The target is a thioredoxin from Bacteroidota: MNSFETHIKGDKPVIVDFFAEWCGPCKMMPPILKEVKDKVGEKATVLKMDIDKNPAYARRYGVQSVPTLMIFRNGQVVWRTSGVTPAREIIRQLDQL

The starting design is an antibody Fv: VH: EVQLVESGGGLVQPGGSLRLSCAASGFTFSKFPMNWVRQAPGKGLEWVANIGPGGYNTYYVDSVRGRFTISRDNAKNSLYLQMNSLRAEDTAVYYCARGIYDEDIPDDGVFAYWGQGTLVTVSS VL: DIQMTQSPSTLSASVGDRVTITCRASQSVYNFLAWYQQKPRKAPKLLIYKASTLQSGVPSRFSGSGSGTEFTLTISSLQPDDFATYYCQQAQKIPLTFGGGTKVEIK

A model of the two together, with the target as the first chain:
Amino acid sequence: MNSFETHIKGDKPVIVDFFAEWCGPCKMMPPILKEVKDKVGEKATVLKMDIDKNPAYARRYGVQSVPTLMIFRNGQVVWRTSGVTPAREIIRQLDQL
Amino acid sequence: EVQLVESGGGLVQPGGSLRLSCAASGFTFSKFPMNWVRQAPGKGLEWVANIGPGGYNTYYVDSVRGRFTISRDNAKNSLYLQMNSLRAEDTAVYYCARGIYDEDIPDDGVFAYWGQGTLVTVSS
Amino acid sequence: DIQMTQSPSTLSASVGDRVTITCRASQSVYNFLAWYQQKPRKAPKLLIYKASTLQSGVPSRFSGSGSGTEFTLTISSLQPDDFATYYCQQAQKIPLTFGGGTKVEIK
């Protein structure tokens, strides 16, 4: 069982950053997600998913653009957004879970 | 020297099909996502479709989703657009386009290289 | 989708004029904004990307500014080669979208 599937099936929220190496806007997401992680600590896990290396996952979850951010909990997508998303919005969504 | 050469345009009746090709040279084709952009006569530019470097991830403008299929053959350095169920509003010059490559950061979605275009006319 | 509104649609100017073209996005595109020049029956030519970075080989009389939702292309002293149609385009997210174009005509 790979690490991605193990993480998303837990009850702890998992933030997944779907990205591509060729995507300019995607480069803004790592520092934003570091800010999120610094503020929420162990309450959430942050993972990255390269859509070129994982096309089956990109298709399964309907990734139609990059960057796309998803929050998983208990194997389900509980929130998603496309484009660069500020840390305060991501934290707000985590607080509403 | 980066070159993109489109072909396959022509006159077709509504409901018909066409397959466009774009021959690429002067760069490592398999490292770049590729795009189709169209321009109706006398009108502005419209992005149509994108395909990732490996050919697995494809994206479409809503007006063509389900009718057009973007594909690539990296061994032949070729990009394709299969256009089915063509409509009068699909009449346009179709351009093959590649994103800018910045040594620091690759950036798709900013089109530094364009082909000459191939005209598709959908008319009774 | 991010809508790009470009103004004016047509602009009459003389050689030597300072020309300013505006592009507005319906939501933030940060600095992921490009400008293109297109002449009749030719493919577009990239002028500026990342809002203000001049593409190689583009004359320095072209400049871009702005961020977020409002952007400007400026030609400091219009030359005969600059009579063309200009398009902005956001690259922040798919679908990639273009402004409606600005035709710069000789006065």
């Amino acid at each position: 069982m790979n690490s991605f599937e193990t993480h998303i099936k837990g009850d702890k929220p998992v933030i997944v950053d779907f990205f591509a190496e060729w995507c300019g806007p995607c480069k803004m997401m790592p520092p934003i997600l570091k800010e999120v992680k610094d503020k929420v600590g162990e309450k959430a896990t942050v993972l990255k998913m390269d859509i070129d290396k994982n096309p089956a996952y990109a298709r399964r979850y309907g990734v139609q653009s990059v960057p796309t951010l998803m929050i998983f909990r208990n194997g389900q997508v509980v929130w998603r957004t496309s484009g660069v998303t500020p840390a305060r919005e991501i934290i707000r969504q985590l607080d509403q879970l | 020297e980066v070159q993109l050469v489109e072909s396959g345009g022509g006159l077709v009746q509504p409901g018909g099909s066409l397959r466009l090709s774009c021959a690429a040279s002067g760069f490592t084709f398999s490292k770049f996502p590729m795009n189709w952009v169209r321009q109706a006569p006398g009108k502005g530019l419209e992005w149509v479709a994108n395909i990732g470097p490996g050919g697995y991830n494809t994206y479409y403008v809503d007006s063509v989703r389900g009718r057009f299929t973007i594909s690539r053959d990296n061994a032949k350095n070729s990009l394709y657009l299969q256009m089915n169920s063509l409509r009068a509003e699909d009449t346009a010059v179709y351009y093959c386009a590649r994103g800018i490559y910045d040594e620091d950061i690759p950036d798709d979605g900013v089109f530094a290289y364009w082909g000459q275009g191939t005209l598709v006319t959908v008319s009774s | 989708d991010i809508q790009m509104t470009q103004s004016p649609s047509t602009l009459s100017a003389s050689v030597g004029d300072r020309v300013t073209i505006t592009c507005r996005a319906s939501q933030s595109v940060y600095n992921f904004l490009a400008w293109y020049q297109q002449k009749p029956r030719k493919a577009p030519k990239l002028l500026i990307y990342k809002a203000s970075t001049l593409q190689s080989g583009v004359p320095s009389r072209f400049s871009g500014s702005g961020s977020g939702t409002e952007f400007t292309l400026t030609i400091s002293s219009l030359q005969p080669d600059d009579f063309a149609t200009y398009y902005c385009q956001q690259a922040q997210k798919i679908p990639l979208t273009f402004g409606g174009g600005t035709k710069v005509e000789i006065k």

The site takes in the target's W22 loop and the helix carrying G24, P25 and M28, along with the stretches I51 to A58, V63 to P67 and S82 to P86. Antibody residues are always marked heavy or light, and unmarked residues are the target's. Numbering is sequential along each chain. All structures and outcomes here are a model's predictions, and real binding may differ.

What happens with heavy P33->F, which replaces a CDR-H1 proline resting against W22? Predicted affinity falls sharply, and the starting design remains the running best. The variant cannot be placed reliably on the target, perhaps because a large ring does not fit beside W22.

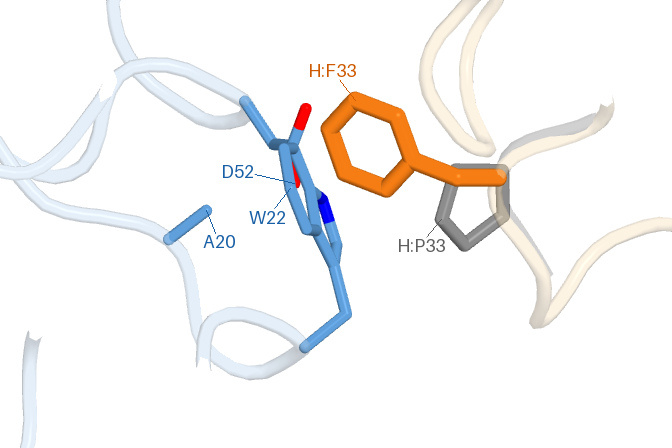
Heavy P33->F is overlaid on the earlier design's pose, with the old side chain gray, the new one orange and target A20, W22 and D52 blue. Here and below, any dashes link polar atoms that lie close in one sampled model; the discussion ignores those that don't recur across predictions.

Light F32, in CDR-L1, lies against G24, P25 and M28, so what does light F32->K do? Predicted affinity falls, and the edit is dropped. No dependable binding position emerges, but a charged, flexible chain is probably a poor partner for this nonpolar patch.

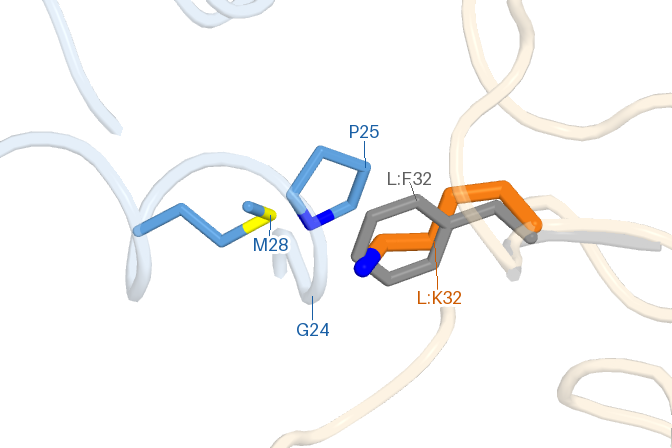
Light F32->K is overlaid on the earlier pose, beside G24, P25 and M28.

How does light F32->N fare, putting a small amide where the ring meets that same patch? Again predicted affinity falls, so phenylalanine stays. The variant's placement is uncertain, though asparagine is plausibly too short and polar to cover the helix.

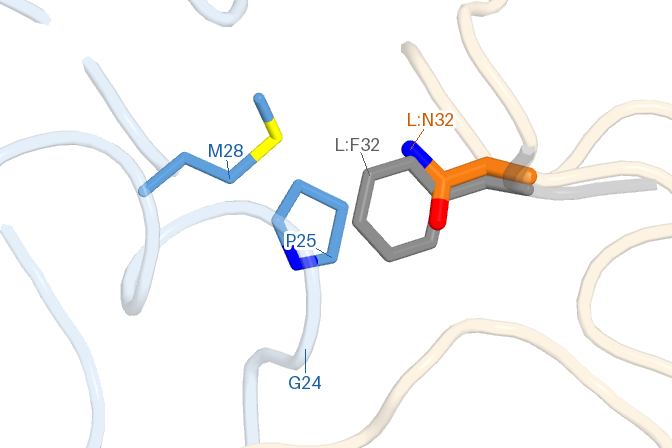
Light F32->N is superimposed on the earlier pose, with G24, P25 and M28.

What follows from heavy Y59->F, which removes the hydroxyl from a CDR-H2 ring touching Q64 and S65? Predicted affinity rises greatly, making this variant the running best. The ring keeps those neighbours and also meets W22 and I51. Burying a hydroxyl without a partner is costly, so its removal may let the ring settle among nonpolar side chains.

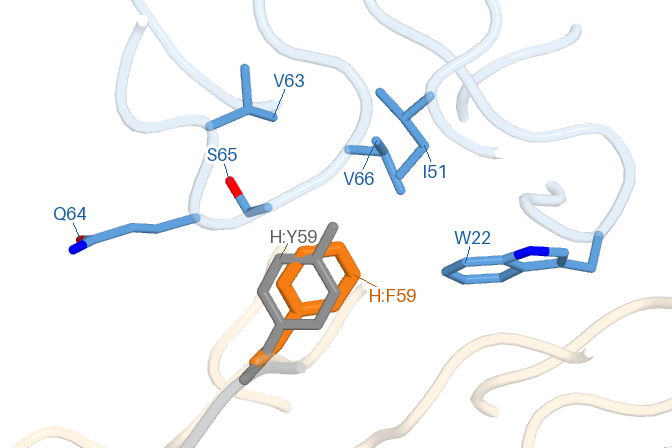
Heavy Y59->F is shown among W22, I51, V63, Q64, S65 and V66.

In CDR-L3, light I94 sits against S65, so what comes of light I94->Q? Predicted affinity rises, and the edit is carried forward. Glutamine touches S65 just as isoleucine does, so the contacts do not explain the gain.

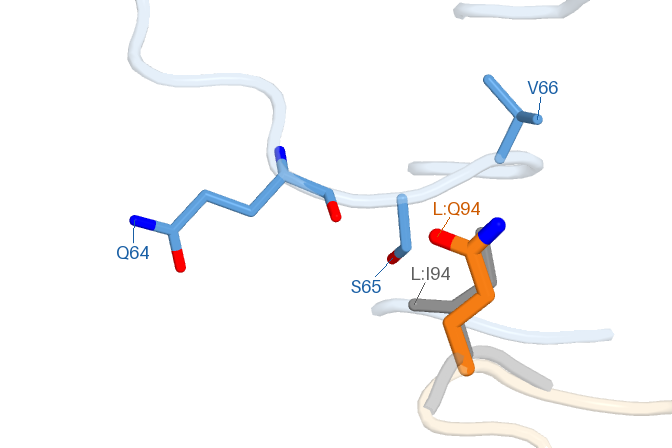
Light I94->Q appears beside Q64, S65 and V66.

What about heavy P33->I, a branched side chain in place of the proline against W22? Predicted affinity falls steeply, and proline is retained. Isoleucine still touches W22, but the backbone hydrogen bond between heavy D108 and W22 disappears. Together with the phenylalanine result, this suggests that compact proline lets W22 seat properly.

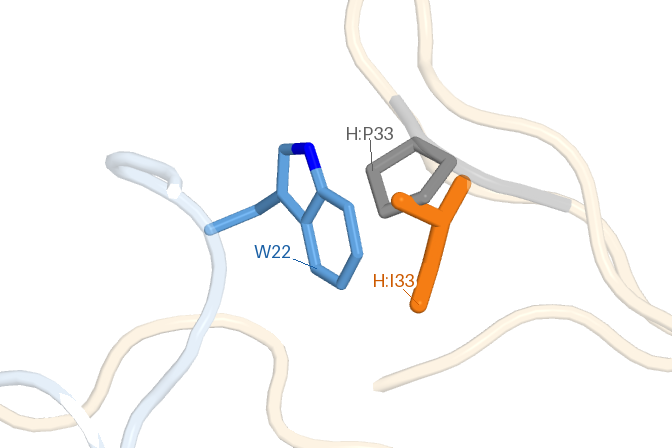
Heavy P33->I is drawn next to W22.

Heavy F59 contacts W22, Q64 and S65 in the running best, so what does heavy F59->L change? Predicted affinity holds about level, and phenylalanine stays. Leucine touches only Q64. Hydrogen bonds form from heavy R65 to Q64, light Y30 to the V84 backbone and light K93 to S82, while heavy N57 loses its bond to D52. These shifts may compensate, or nonpolar character may matter more here than a ring.

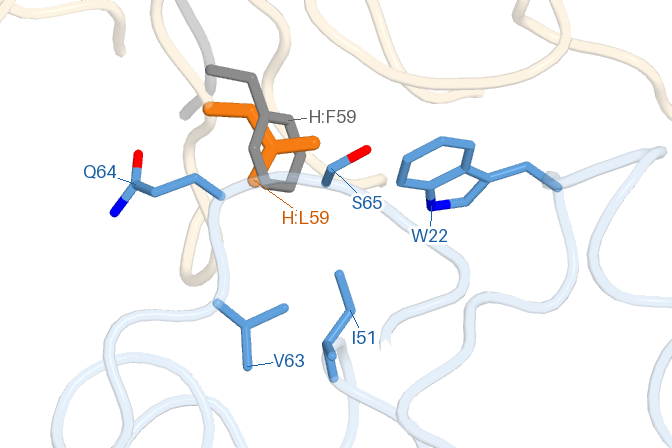
Heavy F59->L is shown with W22, I51, V63, Q64 and S65.

What is the effect of light Q94->L, which makes the side chain against S65 nonpolar? Predicted affinity is essentially unchanged, so glutamine remains. Leucine keeps the contact and hydrogen-bonds to S65 through its own backbone. Since leucine matches glutamine, isoleucine's drawback may be its branching close to the backbone.

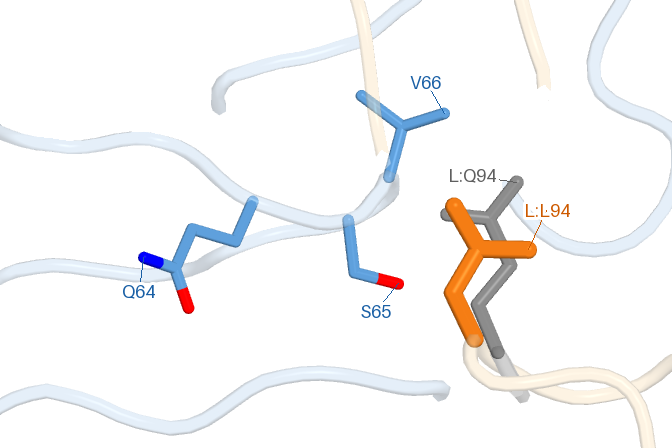
Light Q94->L is seen near Q64, S65 and V66.

Heavy N50 only grazes W22 and heavy G54 has no lasting target contact, so what do heavy N50->V and heavy G54->K do together? Predicted affinity rises, and both join the running best. Neither new residue touches the target consistently, but heavy Y56 now meets D52 and heavy F59 reaches V66. An indirect adjustment of CDR-H2 is plausible, though neither edit can be credited alone.

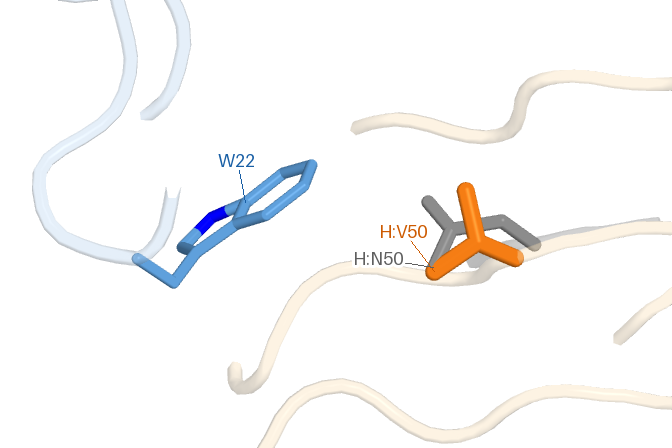
Heavy N50->V is pictured with W22.

What results from light F32->M, at the G24, P25 and M28 patch, combined with light K93->R, where lysine touches S82 and G83? Predicted affinity falls, and neither edit is kept. Methionine holds P25 and M28 but misses G24, while arginine keeps lysine's neighbours and hydrogen-bonds to the S82 backbone. Losing the flat ring may be the cost, but the effects are not separated.

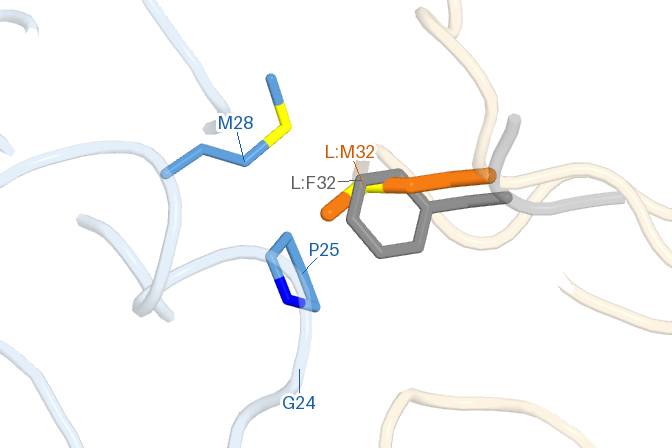
Light F32->M is shown against G24, P25 and M28.

And light F32->W, which enlarges the ring lying on G24, P25 and M28? Predicted affinity stays about the same, as does the choice of running best. Tryptophan covers the same residues, which suggests that either aromatic face serves.

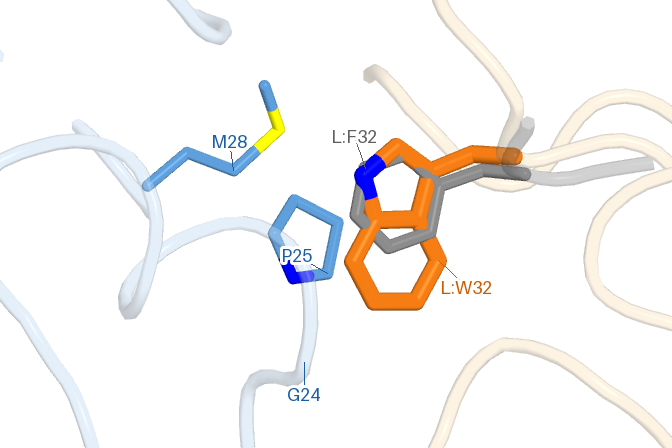
Light F32->W appears with G24, P25 and M28.

Light L96, in CDR-L3, makes no persistent contact with the target, so how does light L96->H turn out? Predicted affinity rises, and this variant becomes the running best. Histidine also stays clear of the target, but hydrogen bonds appear from light Y30 to the V84 backbone and from light K93 to S82. It may help position the light-chain loops.

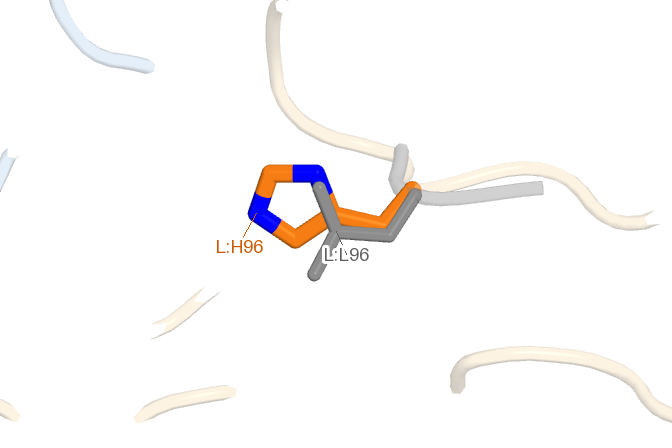
Light L96->H is shown with no target residue near enough to draw.

Heavy N57 touches I51 and hydrogen-bonds to its backbone and to D52, while light K93 bonds to S82 and lies along S82 and G83. What happens with heavy N57->Y plus light K93->T? Predicted affinity falls a long way, and both are discarded. Tyrosine bonds to the backbones of I51 and N54 and touches I51, D52, P55 and A58, but threonine merely brushes the target. Heavy R65 gains a bond to Q64, and heavy Y56 leaves D52. The lost bonds to D52 and S82 may outweigh the added surface, though either edit could be responsible.

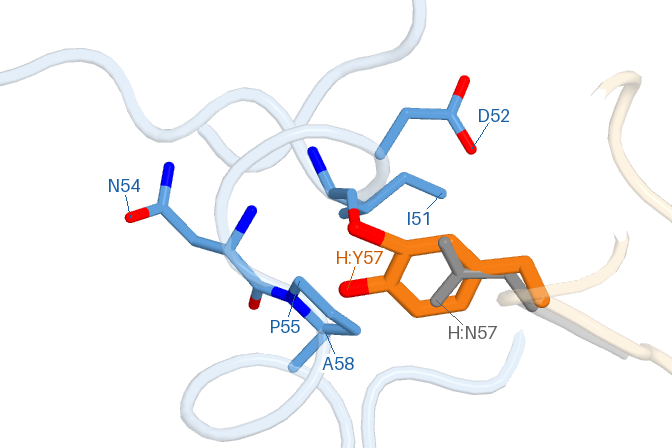
Heavy N57->Y is drawn among I51, D52, N54, P55 and A58.

What does light F32->L do, trading the ring on G24, P25 and M28 for an aliphatic chain? Predicted affinity falls, so the ring stays. Like methionine, leucine reaches P25 and M28 but not G24. Heavy Y56 also parts from P55, and the bonds from heavy D108 to W22 and light K93 to S82 vanish. Nonpolar character alone seems insufficient here.

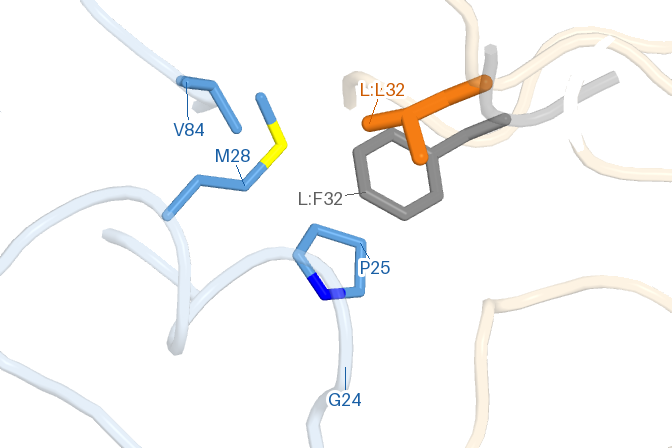
Light F32->L is seen beside G24, P25 and M28.

Heavy F59 now nestles among W22, I51 and V63 to V66, and light K93 engages S82 and G83. How do heavy F59->Y and light K93->S fare as a pair? There is a large fall in predicted affinity, and the running best stands. Tyrosine retains only I51, Q64 and S65, and serine skims V66 and G83 without bonding to S82. The earlier tyrosine comparison points to the hydroxyl, but shortening lysine may contribute.

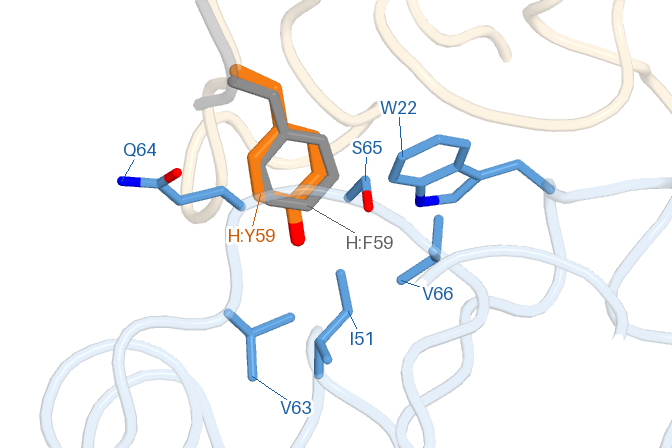
Heavy F59->Y is shown with W22, I51 and V63 to V66.

In CDR-H3, heavy D108 leans on W22 and the two share a backbone hydrogen bond, so what follows from heavy D108->Q? Predicted affinity hardly moves, and aspartate remains. Glutamine touches W22 without that bond. A new backbone bond between heavy P106 and G24, and a bond from heavy R65 to Q64, may offset the loss.

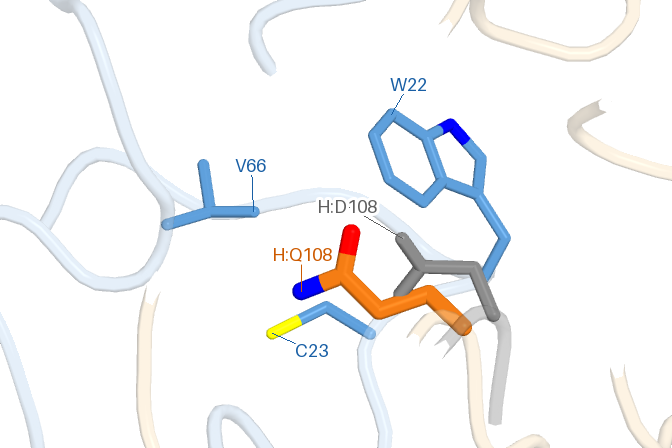
Heavy D108->Q appears near W22, C23 and V66.

What of heavy F59->T, in the pocket of W22, I51 and V63 to V66, together with light Y30->V, where tyrosine touches M28 and V84 and bonds to the V84 backbone? Predicted affinity falls heavily, and neither is adopted. Threonine meets only Q64, bonding to its backbone, and valine keeps tyrosine's neighbours without the bond. Heavy Y56 leaves D52, while heavy R65 bonds to Q64 and light Q94 to S65. These polar gains probably cannot repay an underfilled pocket and the missing V84 bond, though each edit's share is unknown.

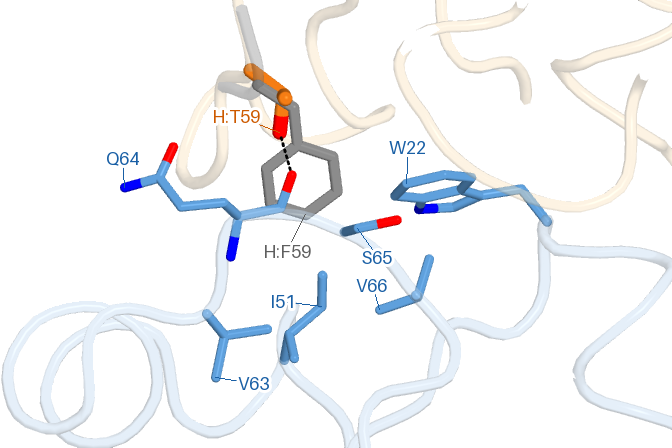
Heavy F59->T is pictured among W22, I51 and V63 to V66.

Light Q92 contacts G83 and V84 and bonds to the V84 backbone, so what does light Q92->E bring? Predicted affinity is roughly steady, and glutamine is kept. Glutamate preserves the G83 contact and the V84 bond, though it no longer rests against V84. Bonds also appear from heavy R65 to Q64 and light Q94 to S65. The similar shape may explain why the charge is tolerated.

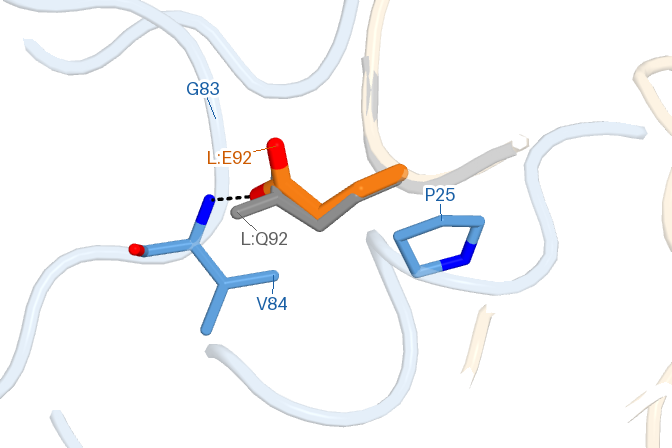
Light Q92->E is drawn with P25, G83 and V84.

The overall best design carries heavy N50->V, heavy G54->K, heavy Y59->F, light I94->Q and light L96->H. Its interface is modelled with confidence, and its predicted affinity is far above that of the start.

Its sequence is: VH: EVQLVESGGGLVQPGGSLRLSCAASGFTFSKFPMNWVRQAPGKGLEWVAVIGPKGYNTFYVDSVRGRFTISRDNAKNSLYLQMNSLRAEDTAVYYCARGIYDEDIPDDGVFAYWGQGTLVTVSS VL: DIQMTQSPSTLSASVGDRVTITCRASQSVYNFLAWYQQKPRKAPKLLIYKASTLQSGVPSRFSGSGSGTEFTLTISSLQPDDFATYYCQQAQKQPHTFGGGTKVEIK

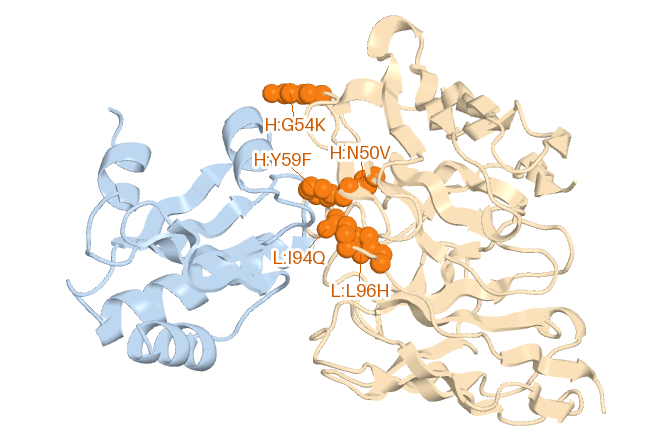
The whole final complex shows the target in pale blue and the binder in pale orange, with side chains that differ from the start as orange spheres.

Against this target, the predictions favor compact proline at heavy 33 beside W22, an aromatic face at light 32 over G24, P25 and M28, and a nonpolar side chain, phenylalanine or leucine, at heavy 59. Glutamine or leucine suits light 94. Just behind the interface, they favor histidine at light 96 and the pairing of heavy V50 with heavy K54. The hydrogen-bonding residues heavy N57, light Y30 and light K93 look worth keeping, although that evidence comes only from paired edits, while heavy 108 and light 92 each tolerate a related polar residue. The predictions argue against extra bulk at heavy 33, a hydroxyl at heavy 59 and a non-aromatic side chain at light 32.